Q: The target is an SHS2 domain-containing protein: MTGSDLDAAAARRRLLGTHRETVMEVLACGEAVAEGFETTVGGDPATRESRVLRTDLRTVLDRAGLLEALATLLPDLVAAAGGRLRATPVAAPPYVAVTATGPVLRATLTEARLVIRIETYDVVDGAFCWRDPTPEEAVFVRLR

The starting binder is a nanobody: EVQLVESGGGLVQAGGSLRLSCVASGITVETSFLAWYRQPPGNERDWVATIYRELILYADSVKGRFTVSRDNAKNTLYLQMNSLEPEDTATYYCWDTFRKIWGQGTLVTVSS

Modelled complex:
Amino acid sequence: MTGSDLDAAAARRRLLGTHRETVMEVLACGEAVAEGFETTVGGDPATRESRVLRTDLRTVLDRAGLLEALATLLPDLVAAAGGRLRATPVAAPPYVAVTATGPVLRATLTEARLVIRIETYDVVDGAFCWRDPTPEEAVFVRLR
Amino acid sequence: EVQLVESGGGLVQAGGSLRLSCVASGITVETSFLAWYRQPPGNERDWVATIYRELILYADSVKGRFTVSRDNAKNTLYLQMNSLEPEDTATYYCWDTFRKIWGQGTLVTVSS
């Protein structure tokens, strides 16, 4: 028996349903950043510069107001999973972080951590590629 | 139904200016993720500029010369093009990134 009765699939369905437009906005930002990528892999825009990508994606998401939007929706995702946040999340670590493959949301709960990824870029042959993912293809929700 | 209708293209001398308009229906430009692209004759479409909320991005080739803006009351996206060069000759398209919808385009010809 796990120490958690949380339902990661419910959080994923909530994000892809009620908050679908926010996911689409994040992916649109990823596409806009990819317009500046220096190369292609298999015909897809690509970059090997992970630190530049992480910085650019963070800047674009922040300027679009999406880091705040993600922090704001996190309690609803936690509630959909059957949990409750103990503090109001802010648009910064540990709640919201930006990796080279996309933004990550984290909620630390009693005996579990809810981790939500919007995987904006795929890694192919050592490069970060924009492959035009659907919201369903990009969203991963895990309990740890 | 979403529609994007570009206008304002024409013939202009090098060094001149032109303002393009993209009138939207079925969406609200204030909250939409919009971009300008251009297609030079015989070439693929190239990204020009993106606007979404406070985010504005430009292609390196147009920075400092082109300005994207919105008029929310008219539900219209603009592209102000200054210091035009013959290489700016293209059909210019408005793009809705969320809905993957193109406008029909407006032709800009920049003569020497």

A: Every structure and effect described here comes from comparing computed models, not from measurement.

Q: How would T97Y, in the binder's CDR3, change its engagement with the target?

A: It strengthens predicted engagement. Threonine rests against target A28, whereas tyrosine lies against target E31 and A32, although binder F98 loses contact with target M24. The ring probably covers this helical surface better. T97Y is kept in the parent sequence, the best design so far, on which each step builds.

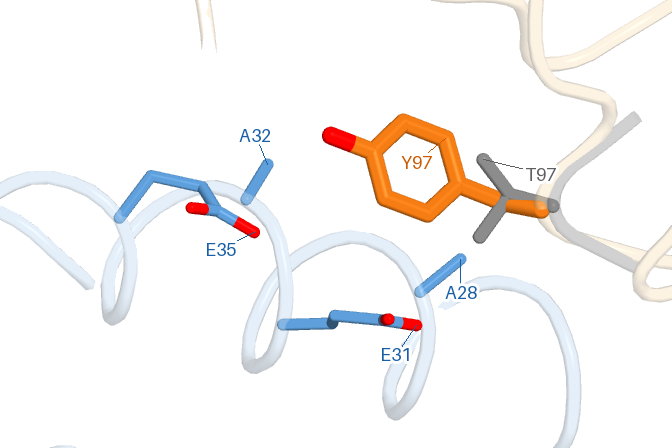
T97Y beside target A28, E31, A32 and E35, with the old side chain gray, the new one orange and target residues blue. Only one of the repeated predictions is pictured each time, with dashes for its possible hydrogen bonds; the discussion ignores those that don't recur across predictions.

Q: Does R53K, in CDR2, make the association less stable?

A: No, predicted stability is about the same. Arginine's salt bridge with target E25 gives way to a hydrogen bond from lysine to the backbone of target A64, and binder F98 regains target M24. These changes may offset one another. The parent sequence keeps R53.

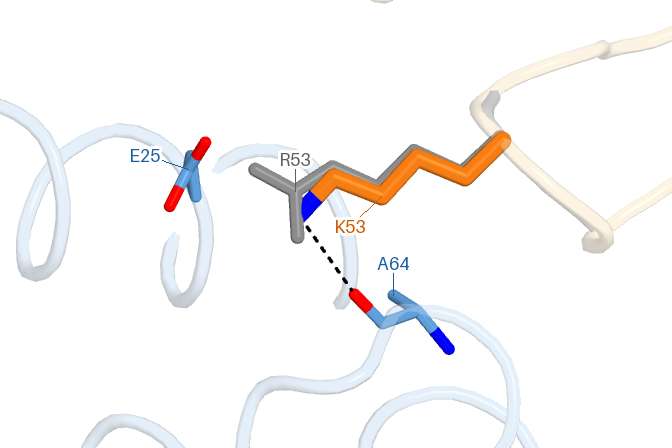
R53K with target E25 and A64.

Q: How does L57W, also in CDR2, compare with the parent sequence in affinity?

A: Its predicted affinity falls short. Tryptophan touches target V60 just as leucine does, while binder Y52 loses its hydrogen bond and packing with target E25. The bulky ring may shift CDR2 without finding a new partner.

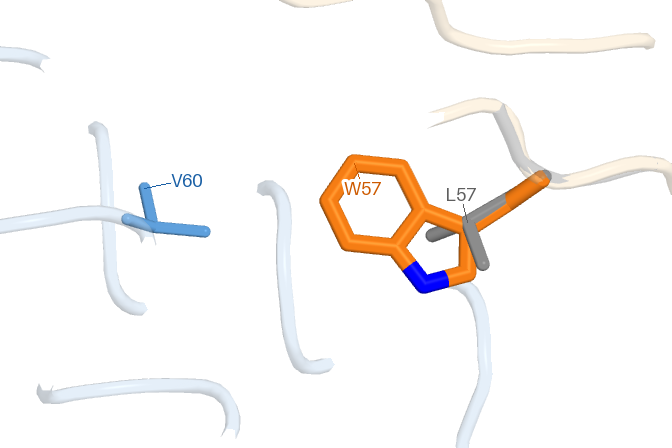
L57W near target V60, with the old binder laid onto the new pose.

Q: Could Y97W boost binding?

A: No, it is predicted to reduce binding. Tryptophan keeps target E31 and A32 and reaches E35, but binder Y52 lets go of target E25, and binder L57 of target V60. Accommodating the larger ring seems to come at CDR2's expense.

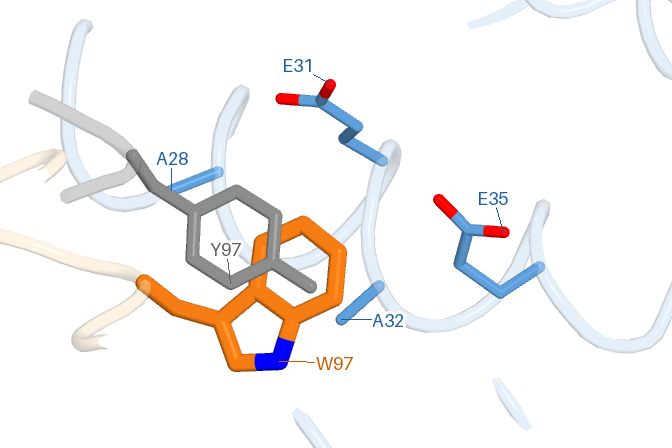
Y97W with target A28, E31, A32 and E35.

Q: Does L55F, in CDR2, undermine what the parent sequence does well?

A: Yes, in the model it does. Leucine sits against target V60 and R63. Phenylalanine keeps V60 but trades R63 for A32, and binder L57 loses its own contact with target V60. The ring may crowd a patch that the two leucines share comfortably.

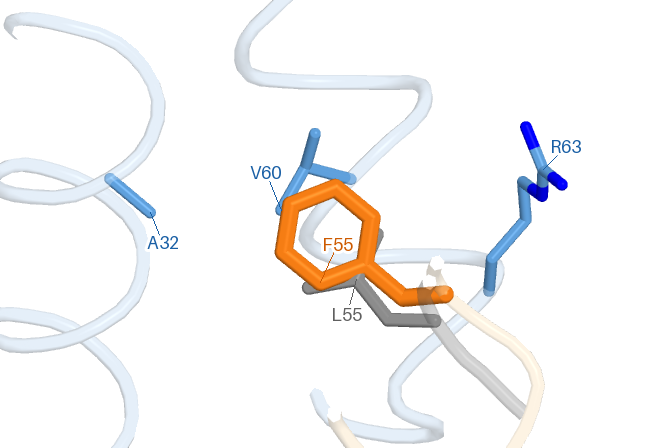
L55F with target A32, V60 and R63.

Q: What would Y97F do to engagement with the target?

A: It leaves predicted engagement essentially unchanged. Phenylalanine meets the same target residues, E31 and A32, though binder L55 loses touch with target R63. This suggests that the ring matters more than its hydroxyl. Y97 stays.

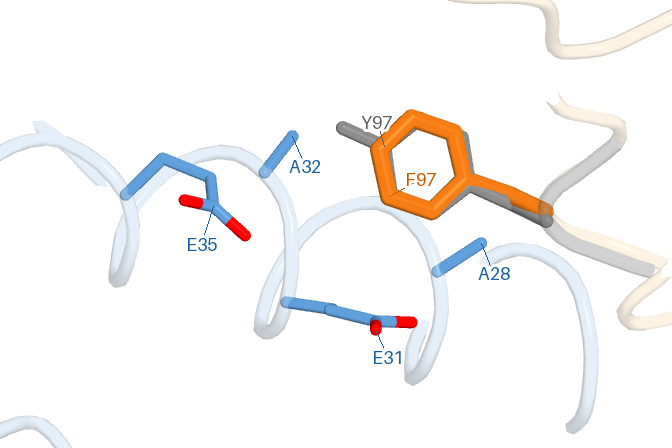
Y97F with target A28, E31, A32 and E35.

Q: Does F98G, in CDR3, destabilize the association?

A: Yes, the modelled association becomes less stable. Phenylalanine lies against target E25 and A28, while glycine only grazes target M24. Removing the side chain probably leaves that surface uncovered and may loosen the loop.

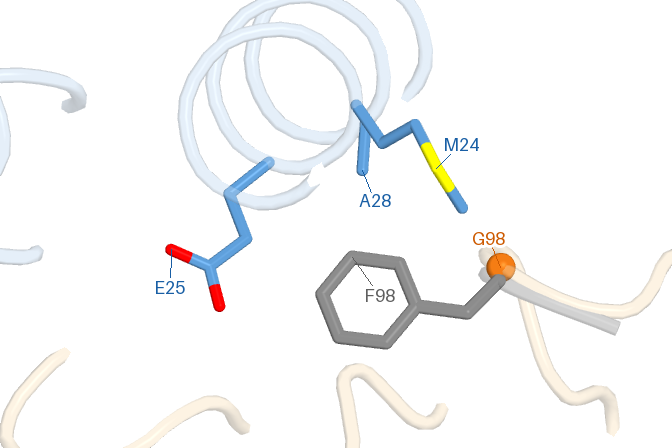
F98G with target M24, E25 and A28.

Q: Where does Y97I stand against the parent sequence in affinity?

A: It is predicted to fall far short. Tyrosine covers target E31 and A32, but the isoleucine variant has no reliable placement on the target, so its contacts cannot explain the result. A side chain branched near the backbone may be a poor replacement for a flat ring.

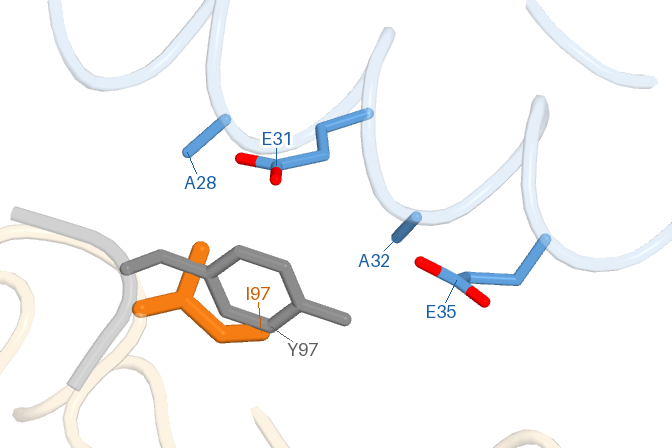
Y97I with target A28, E31, A32 and E35.

Q: Could L57N tighten the binder's hold?

A: No, binding is expected to drop sharply. Leucine contacts target V60, whereas with asparagine the bound arrangement is uncertain. A plausible cause is that a polar amide gives up favorable contact with water and gets little back from valine.

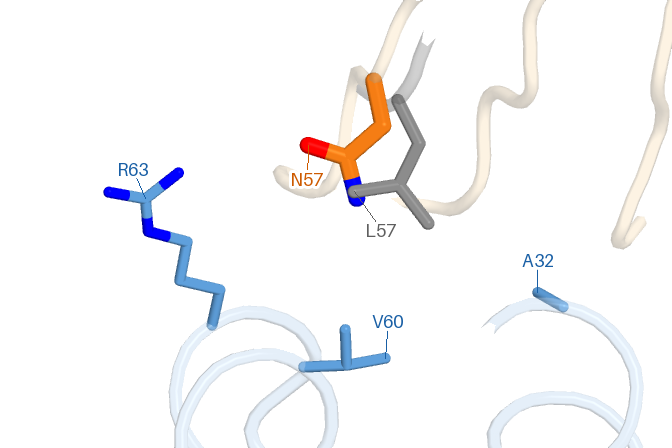
L57N with target A32, V60 and R63.

Q: Does F98Y undercut the parent sequence's fit to the target?

A: Yes, the computed fit is worse. Tyrosine keeps target E25 but exchanges A28 for M24. The added hydroxyl may be awkward to accommodate, though the contacts alone do not show why.

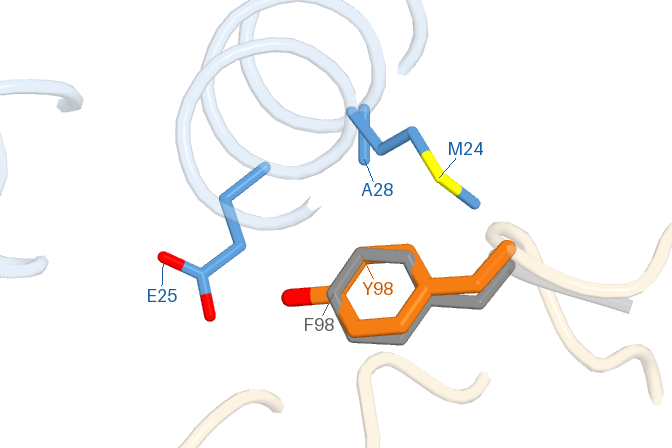
F98Y with target M24, E25 and A28.

Q: How would F33H, in CDR1, affect engagement?

A: It greatly weakens predicted engagement. Phenylalanine covers target A28, C29 and A32, and the histidine variant cannot be placed with confidence. These small, largely nonpolar target residues probably suit a hydrophobic ring better than a smaller, more polar one.

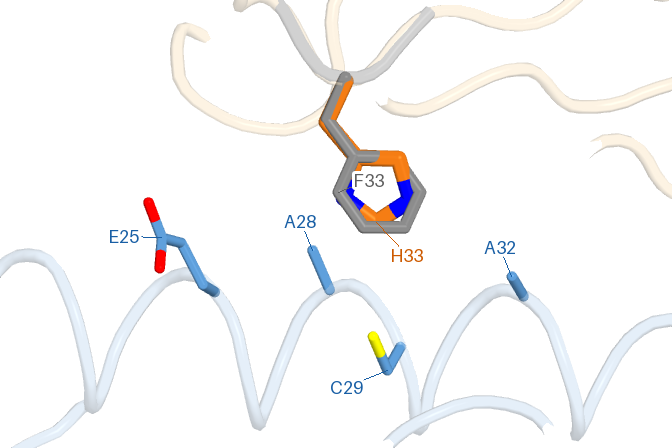
F33H near target E25, A28, C29 and A32, with the variant laid onto the earlier design's pose.

Q: Does F98L make the complex less stable?

A: No, the complex is predicted to be far more stable. Where phenylalanine meets target E25 and A28, leucine lies along E21, M24 and E25, although binder F33 loses target A32. Leucine may fit the methionine and the glutamates' carbon chains better than either ring, while supplying bulk that glycine lacks. This substitution joins T97Y in the parent sequence.

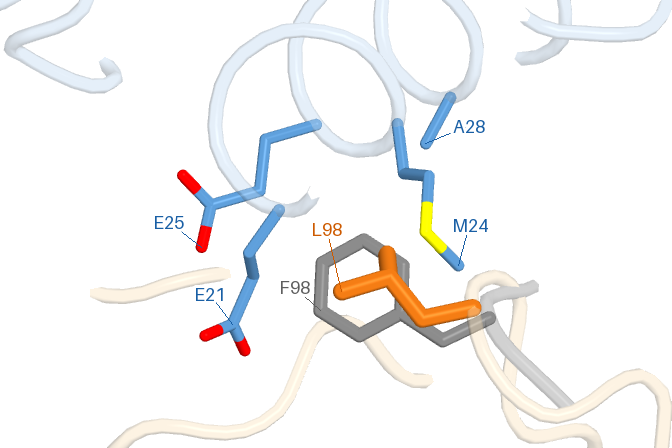
F98L with target E21, M24, E25 and A28.

Q: How does L57Y compare in affinity with this new parent sequence?

A: Its computed affinity is lower. Tyrosine keeps leucine's contact with target V60 and adds A32 and V33, while binder E54 and L55 gain backbone-to-backbone hydrogen bonds with target R63. These gains do not explain the decline, and they show that more contacts need not mean a better design.

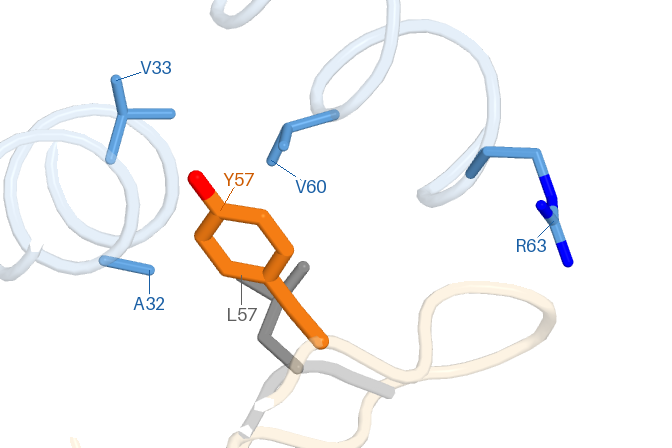
L57Y with target A32, V33, V60 and R63.

Q: Could L55N improve binding?

A: No, predicted binding is much weaker. Leucine touches target V60, R63 and A64. Asparagine keeps the first two and hydrogen-bonds to the V60 backbone, but loses A64. Elsewhere, binder F33 and Y97 gain target A32, and binder R53 gains target A64, while binder Y52, Y97 and L98 lose packing against target E25, A28 and E21, respectively. The new hydrogen bond apparently cannot replace leucine's hydrophobic fit.

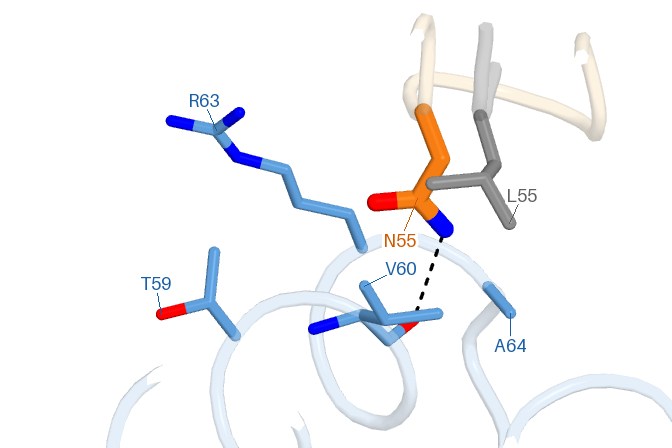
L55N with target T59, V60, R63 and A64.

Q: Does Y52F, in CDR2, undermine what the parent sequence already achieves?

A: No, this step builds on it, improving predicted binding. Phenylalanine gives up tyrosine's hydrogen bond to target E25 but still rests against E25 and A64. Binder R53 gains a salt bridge with target E25 and a hydrogen bond to the backbone of target A64. Removing the hydroxyl may free the glutamate to pair with arginine. Y52F is kept.

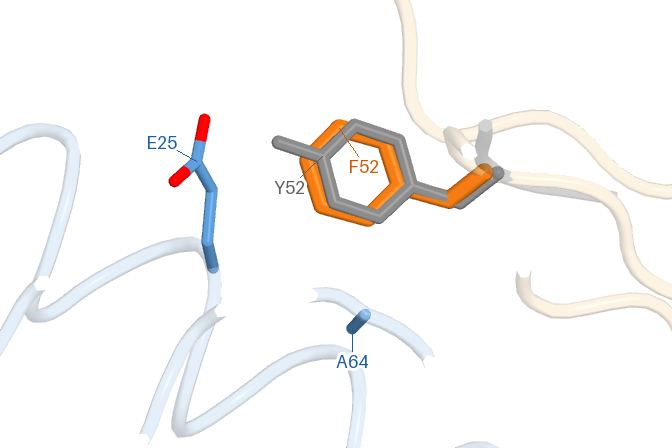
Y52F with target E25 and A64.

Q: Which design is best overall?

A: The one combining Y52F, T97Y and F98L, which has a confidently modelled interface and is predicted to bind far better than the starting nanobody: EVQLVESGGGLVQAGGSLRLSCVASGITVETSFLAWYRQPPGNERDWVATIFRELILYADSVKGRFTVSRDNAKNTLYLQMNSLEPEDTATYYCWDYLRKIWGQGTLVTVSS

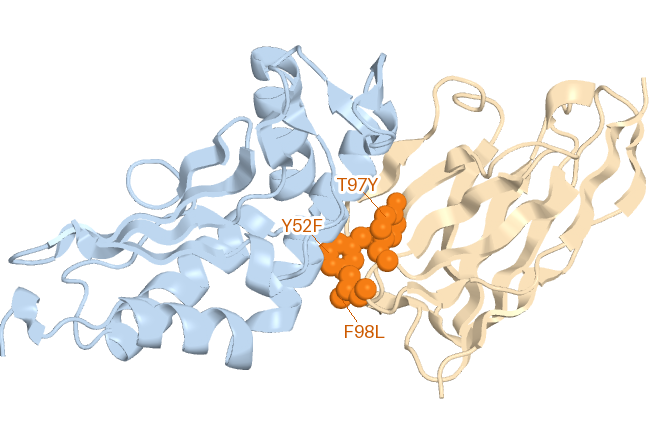
The whole final complex, with the target pale blue, the binder pale orange and the side chains changed by Y52F, T97Y and F98L as orange spheres.

Q: What does this target want from a binder?

A: The predictions favor hydrophobic side chains of well-matched size against its helices, supported by polar contacts. Six-membered aromatic rings suit three binder positions: phenylalanine at 33 over target A28 and C29, phenylalanine at 52 against target E25 and A64, and tyrosine or phenylalanine at 97 against target E31 and A32. Leucine is favored at binder 55 and 57, around target V60, and at 98, along target E21, M24 and E25.

Around this core, binder R53 pairs with target E25, though lysine does about as well when tried alongside binder Y52. Binder K100 forms salt bridges with target E31 and D132, and framework Y37 and W47 meet target E35, but these positions are never varied, so their preferences are unknown.

The predictions most strongly disfavor histidine at binder 33, asparagine at 55 or 57, and isoleucine at 97. They also argue against aromatic rings in place of the three leucines, tryptophan at 97 and glycine at 98.